# Mutating a nanobody against a CULT domain-containing protein

The target is a CULT domain-containing protein from Solidesulfovibrio: MVCAACRLMITAPSWRVAVAGTHRHVFANPLGHVFEIGCFAAAPGCAAIGSATSDFSWFPGTLWQAAVCVACGRHLGWRYVQSDGGTFFGLILNRLHQMPENLA

The starting nanobody, numbered sequentially rather than by an antibody scheme: QVQLQESGGGLVQPGGSLRLSCAASGSTSGIEIMGWYRQDPGKGRELVALIFDNGSTHYAGSVKGRFTISRDNAKNTVYLEMSSLKPEDTAVYYCNARRFVFGQPADTFWGQGTQVTVSS

Predicted complex (target, then binder):
């Protein structure tokens, strides 16, 4: 799965995970912007930027940072840190393009 | 409001070096990405380099190994060290800053540009 703006490899379907019962979520932020996100265990093409915060987190008990494409800086979603130290990415699905990849 | 002021451009011979500076002033909180773009007449702006608030960097392939982006957080200033300059590097160079609020892009700021000319 590649960045829609610059085609950098971001993540893969094999990294999909369920968080809070599902892989896919639709959330609104405090500004009223609606995002459809997919949860991924890893996103090597993302950089996590800004200070980690729990403010307005869609996943209770987590800290989050904005996640951007390492090549072009396009906002792709958020990196979350769970209370046990585990991490996942909530990536905005319409900002990724799916590419053919090997079967797991 | 954020103002970006570029400096350090000029005329240089091929193989020469220049250091560009970009000073940010005003309400700079939330600026998480800064970078340099360049533009030839009649073309769009081309990404040259990015620096993220976590210290990581990215370079366009055409400048990798010759250009270095860095940041002085105390001065809110970003630098572009340019070495081994080529005539193809001739362009107007623009500083860019991106503000994030609530974990998403809020504002983008551009400088006025500084001319770099590489010619014998």
């Amino acid at each position: 799965m590649v960045c829609a703006a610059c085609r950098l490899m971001i993540t893969a379907p094999s990294w999909r995970v369920a968080v809070a019962g599902t892989h896919r979520h639709v959330f609104a932020n405090p500004l009223g912007h609606v995002f459809e996100i997919g949860c991924f265990a890893a996103a090597p093409g993302c950089a996590a930027i800004g200070s980690a915060t729990s403010d307005f987190s869609w996943f209770p008990g987590t800290l989050w940072q904005a996640a951007v494409c390492v090549a072009c800086g396009r906002h792709l979603g958020w990196r979350y840190v769970q209370s046990d130290g585990g991490t996942f990415f909530g990536l905005i699905l319409n900002r990724l393009h799916q590419m053919p990849e090997n079967l797991a | 409001q954020v103002q970006l002021q570029e400096s350090g451009g000029g005329l240089v011979q091929p193989g020469g070096s220049l250091r560009l500076s970009c000073a940010a002033s005003g309400s700079t909180s939330g600026i998480e990405i800064m970078g340099w773009y360049r533009q030839d007449p009649g073309k769009g702006r081309e990404l040259v380099a990015l620096i993220f608030d976590n210290g990581s960097t990215h370079y366009a392939g055409s400048v990798k190994g010759r250009f270095t982006i860095s940041r002085d957080n105390a001065k809110n200033t970003v630098y572009l060290e340019m070495s081994s300059l080529k005539p193809e590097d001739t362009a107007v160079y623009y500083c860019n800053a991106r503000r994030f609020v609530f974990g998403q892009p809020a504002d983008t700021f551009w400088g006025q540009g500084t001319q770099v000319t590489v010619s014998s």

Every structure here, and every gain, loss or tie in binding, is computed rather than measured.

## Mutant 1

Ile33Met with His58Val yields a binder predicted to grip the target far less firmly than the starting design. In CDR1, Ile33 rests against target Ile49, Val68 and Gly73. In CDR2, His58 hydrogen-bonds to the backbone of target Ala71, which a valine side chain cannot do. The mutant has no reliable modelled placement, so the blame can't be divided.

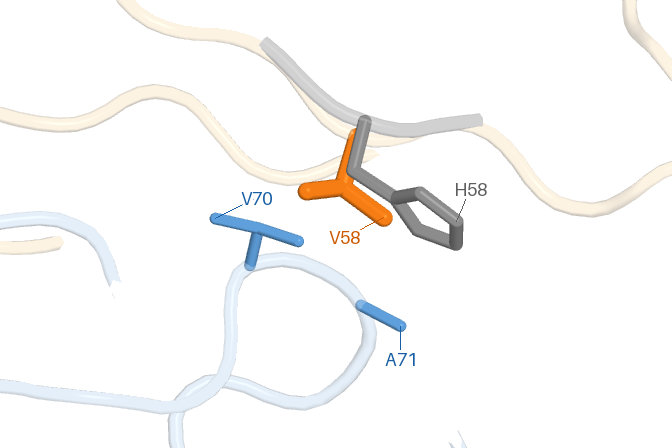
His58Val, overlaid on the earlier pose near target Val70 and Ala71, with the old side chain gray, the new one orange and target residues blue. Only one of the repeated predictions is pictured each time, with dashes for its possible hydrogen bonds; some don't hold up in repeat predictions, and the text doesn't count them.

## Mutant 2

For predicted binding, Pro105Leu with Ala106Leu in CDR3 is strongly detrimental. Pro105 lies against target His75, which Leu105 only grazes. However, Leu106 reaches target Leu31, where alanine made no lasting contact, and binder Phe102 picks up target Pro30. These contacts don't explain so large a drop.

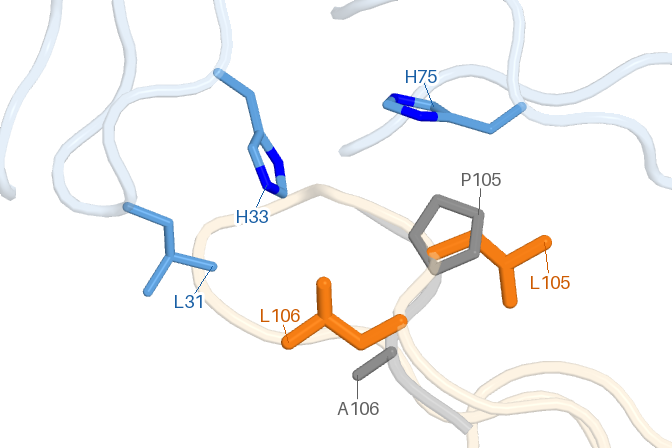
Pro105Leu and Ala106Leu with target Leu31, His33 and His75.

## Mutant 3

Ile33Val with Arg98Ile is expected to lower affinity sharply. Arg98, in CDR3, hydrogen-bonds to the backbone of target Cys72 and Gly73. Isoleucine has no side-chain donor, and valine offers less bulk to the greasy patch at target Ile49 and Val68. Either could matter, but the new binding geometry is uncertain.

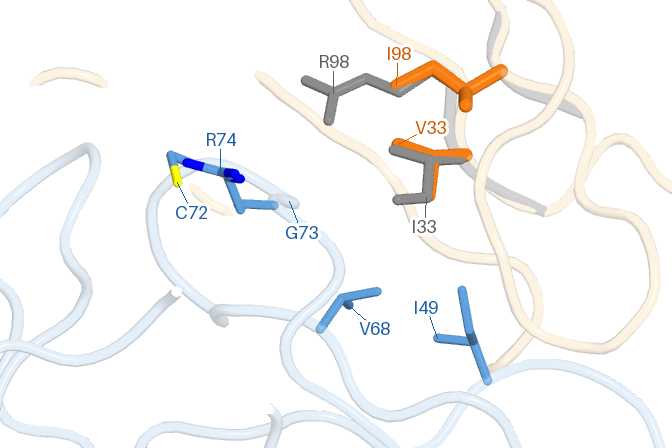
Ile33Val and Arg98Ile, overlaid on the earlier pose near target Ile49, Val68, Cys72 and Gly73.

## Mutant 4

Gln104His with Pro105Gln gives a weaker predicted grip. Gln104 hydrogen-bonds to target Asn29 and His33, whereas His104 leans on target Phe35 and His75 without those bonds. Gln105 merely brushes target Gly73 and His75. Trading polar bonds for ring contact may be a poor exchange.

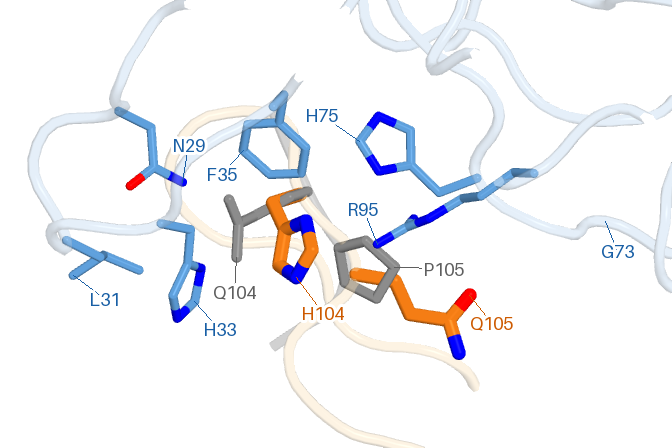
Gln104His and Pro105Gln with target Asn29, His33, Phe35 and His75.

## Mutant 5

His58Asn with Pro105Lys is very harmful to modelled binding. Asparagine could in principle keep histidine's bond to target Ala71, while lysine puts a flexible, charged chain beside target His75. With no dependable model of the complex, the cause stays open.

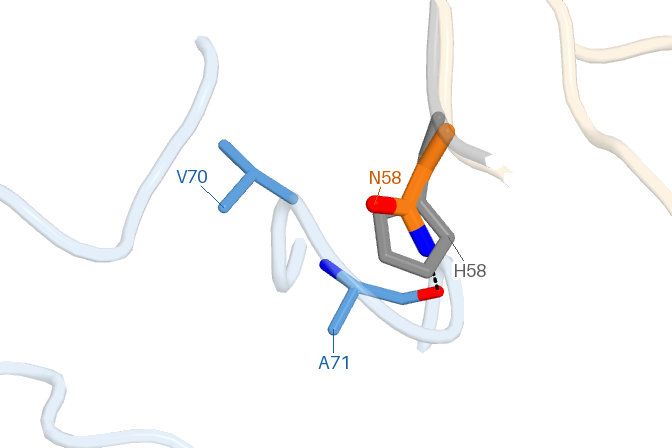
His58Asn with target Val70 and Ala71.

## Mutant 6

Asn54Trp with Gly103Leu should, by prediction, reduce affinity greatly. Asn54, in CDR2, hydrogen-bonds to the backbone of target Ala48, and Gly103 uses its own backbone to bond with target His75 and Trp78. Both mutations add bulk at close approaches. Crowding is plausible, though the mutant's position is unresolved.

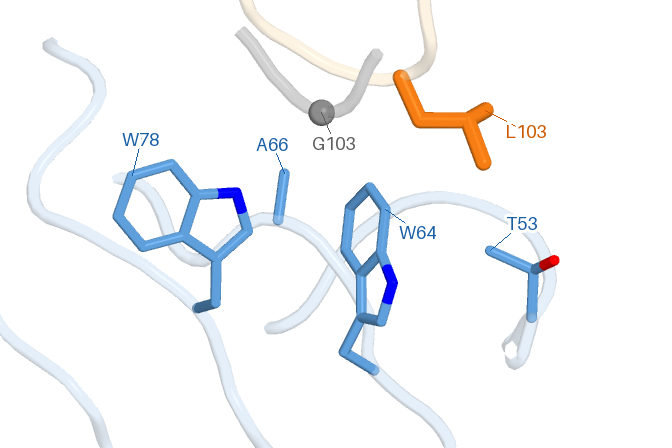
Gly103Leu with target Trp64, Ala66 and Trp78.

## Mutant 7

Phe52Tyr with Pro105Ile yields a binder predicted to hold on far more weakly. Phe52, in CDR2, nestles among target Ile49, Val68, Val70 and Gly73, a nonpolar setting that may not suit a hydroxyl. Isoleucine also replaces the proline next to target His75, and no trustworthy complex emerges to separate the effects.

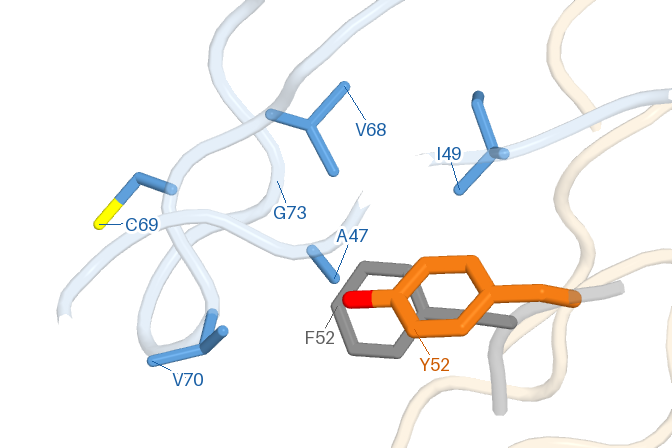
Phe52Tyr with target Ile49, Val68, Val70 and Gly73.

## Mutant 8

For computed binding, Asp53Ala with Phe102Ile is a large setback. Asp53 touches target Ile49 and hydrogen-bonds to the backbone of target Gly50, while Phe102 covers target Leu31 and Phe56. Losing a polar group and a broad aromatic face could each hurt, but the new contacts can't be established.

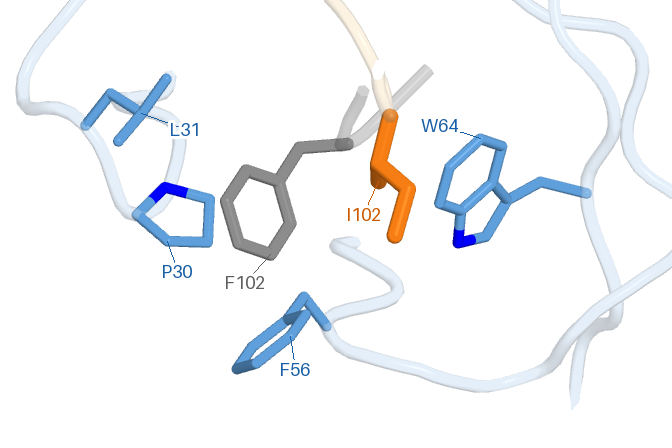
Phe102Ile with target Pro30, Leu31, Phe56 and Trp64.

## Mutant 9

Asp53Ser with Gly103Val is expected to cut affinity severely. Serine may be too short to reach target Gly50, and branched valine may hinder the backbone's approach to target His75 and Trp78. Both are guesses, since the mutant finds no convincing placement.

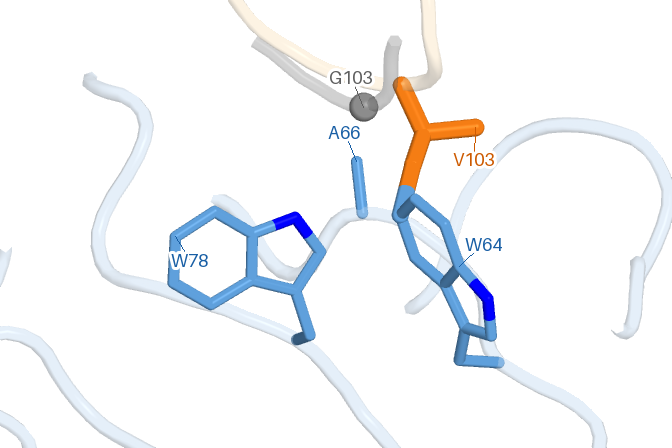
Gly103Val with target Trp64, Ala66 and Trp78.

## Mutant 10

His58Ile with Arg98Lys produces a much looser predicted grip. Isoleucine's side chain cannot bond to target Ala71. Lysine keeps the charge but lacks arginine's broad guanidinium group for spanning the backbone of target Cys72 and Gly73. The modelled complex is too uncertain to show which matters.

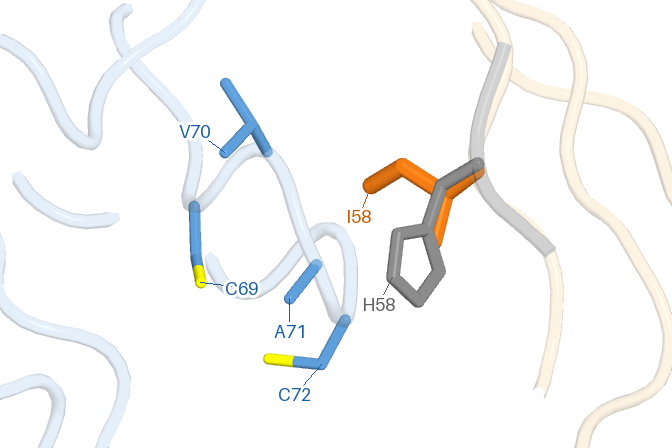
His58Ile, overlaid on the earlier pose near target Val70, Ala71 and Cys72.

## Mutant 11

For predicted binding, Glu32Leu with Pro105Leu is beneficial, and this becomes the best design so far. Glu32, in CDR1, sits against target Ile49. Leu32 keeps that contact and extends to target Gly50, and a hydrocarbon probably suits this surface better than a carboxylate. Leu105 again only skims target His75, making Leu32 the likelier contributor, though it isn't tested alone.

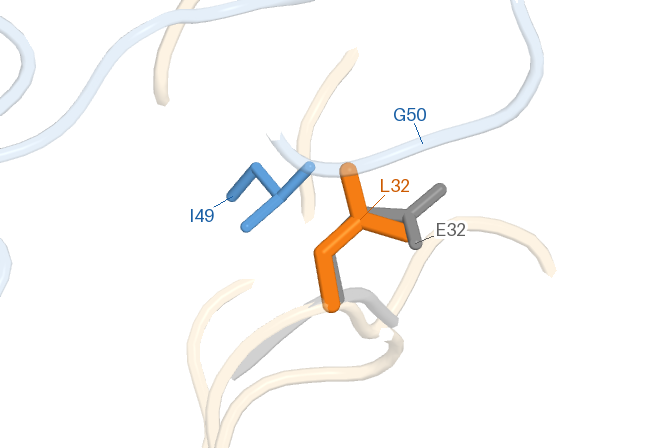
Glu32Leu with target Ile49 and Gly50.

## Mutant 12

His58Asn with Ala106Leu is expected to raise affinity, and both are carried forward. In mutant 11, His58 touches target Val70 and Ala71 without its original hydrogen bond. Asn58 keeps the contacts and restores the bond to Ala71's backbone. Leu106 adds hydrophobic contact with target Leu31, and binder Gln104 gains target Phe35.

Both mutations appeared in earlier losing pairs, and mutant 2's leucines are now both present. A mutation's effect evidently depends on its company.

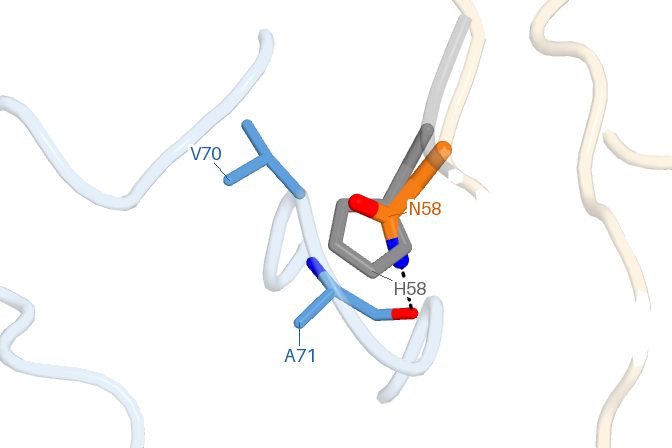
His58Asn with target Val70 and Ala71.

## Mutant 13

Gln104Glu with Asp107Glu yields a binder predicted to grip more firmly than mutant 12, making it the best design so far. Like glutamine, Glu104 hydrogen-bonds to target Asn29 and His33 and lies against target His33, Phe35 and His75. Neither residue at 107 makes sustained contact. A carboxylate may be a better acceptor here, but the unchanged contacts don't explain the gain.

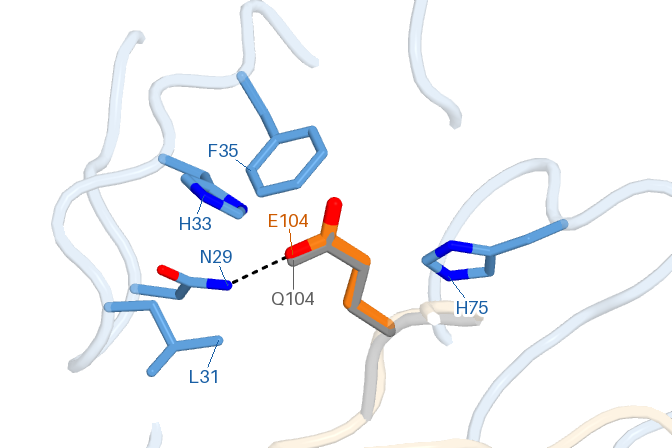
Gln104Glu with target Asn29, His33, Phe35 and His75.

## Mutant 14

Asn54Val with Glu104Leu is highly detrimental to predicted binding, relative to mutant 13. Val54 loses the bond to target Ala48 and hardly reaches it. Leu104 stays among the target's rings but cannot bond to Asn29 or His33. Binder Phe52 also loses target Gly73, and binder Phe102 loses target Pro30. Nonpolar contact seemingly can't replace these polar anchors.

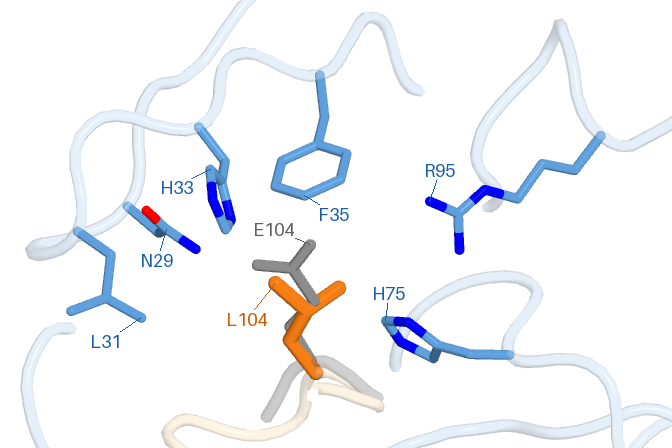
Glu104Leu with target Asn29, His33, Phe35 and His75.

## Mutant 15

Phe102Lys with Gly103Ser is expected to weaken affinity greatly. Lys102 gives up phenylalanine's contacts with target Pro30, Leu31 and Phe56, and just grazes target Trp64. Ser103 retains the backbone bonds to target His75 and Trp78 and adds contact with target Trp64 and Ala66. The lost hydrophobic cover is the clearer suspect, though serine isn't cleared.

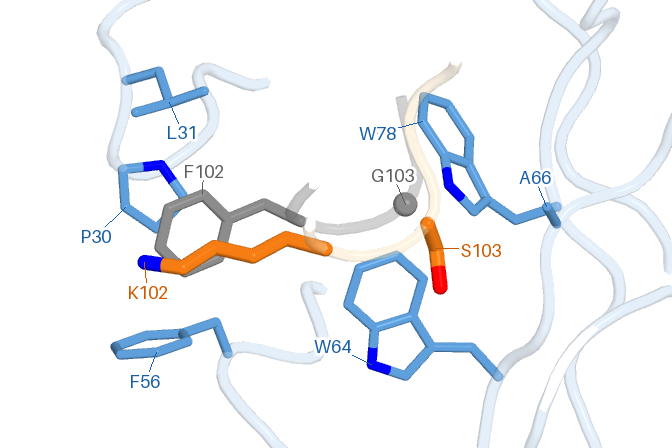
Phe102Lys and Gly103Ser with target Pro30, Leu31, Phe56, Trp64 and Ala66.

## Mutant 16

Ser56Gly with Phe100Tyr gives a far weaker modelled grip. Gly56, in CDR2, drops a faint contact with target Ala47. Tyr100, in CDR3, meets the same target residues as phenylalanine: Ile49, Ala66, Val68 and His75. The contacts say little, but a hydroxyl in this mostly nonpolar site, or a floppier CDR2, could be costly.

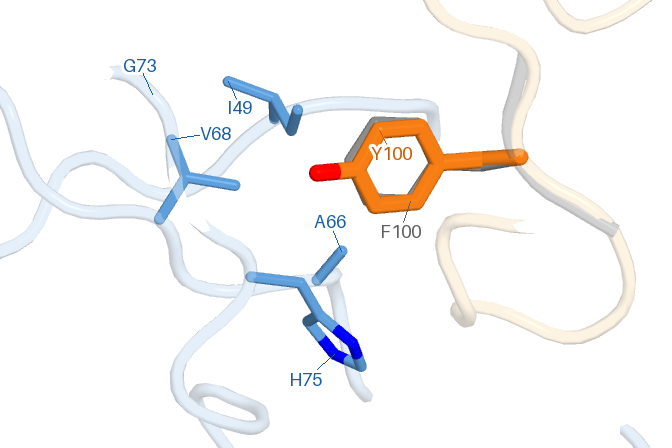
Phe100Tyr with target Ile49, Ala66, Val68 and His75.

## Mutant 17

For computed binding, Glu104Gln with Leu106Val is very unfavorable. Gln104 keeps glutamate's hydrogen bonds and neighbors, while the shorter Val106 no longer reaches target Leu31. That suggests length matters at 106, although removing the charge at 104 may contribute.

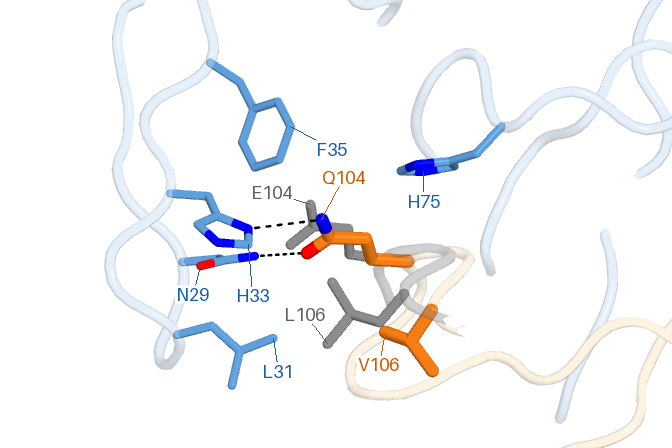
Glu104Gln and Leu106Val with target Asn29, Leu31 and His33.

## Mutant 18

Leu50Gly with Arg98Trp is expected to lower affinity steeply. Gly50, in CDR2, gives up leucine's contact with target Cys72. Trp98 rests on target Gly73 but loses arginine's bonds to the backbone there and at Cys72. Binder Phe52 gains target Ala47, and binder Asn58 trades its snug contact with target Ala71 for a bond to target Val70's backbone. These shifts apparently don't make up for the losses.

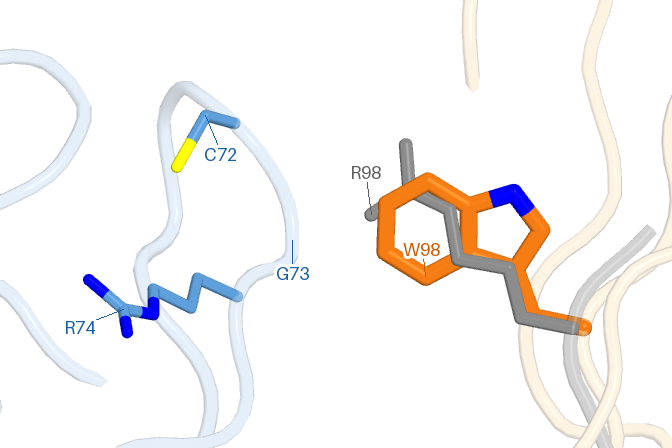
Arg98Trp with target Cys72, Gly73 and Arg74.

## What this target wants from a binder

The best design overall is mutant 13, which carries Glu32Leu, His58Asn, Gln104Glu, Pro105Leu, Ala106Leu and Asp107Glu. It is predicted to bind far better than the start, with a confidently modelled interface.

Its sequence: QVQLQESGGGLVQPGGSLRLSCAASGSTSGILIMGWYRQDPGKGRELVALIFDNGSTNYAGSVKGRFTISRDNAKNTVYLEMSSLKPEDTAVYYCNARRFVFGELLETFWGQGTQVTVSS

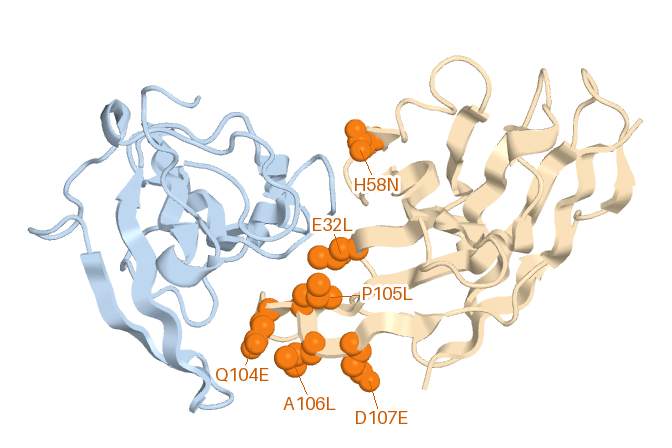
The final complex, with the target pale blue, the binder pale orange and side chains that differ from the start as orange spheres.

Because mutations came in pairs, each positional preference is an inference. The predictions favor hydrophobic cover over the target's Ile49 and Val68 patch, from binder Leu32, Ile33, Phe52 and Phe100, with binder Leu50 against target Cys72. They also favor an aromatic ring at binder 102 and a leucine-length side chain at 106, both meeting target Leu31.

Around that cover, they favor polar side chains that bond to the target's backbone: Asp53 to Gly50, Asn54 to Ala48, Asn58 to Ala71, and Arg98 to Cys72 and Gly73. Binder Gly103 lets its own backbone meet target His75 and Trp78, while binder Glu104 bonds to target Asn29 and His33. The case for binder Leu105, beside target His75, and for Glu107 is less clear.

The predictions argue against replacing those polar anchors with hydrophobic residues, adding hydroxyls at binder 52 or 100, enlarging Gly103, removing the ring at 102 or shortening Leu106.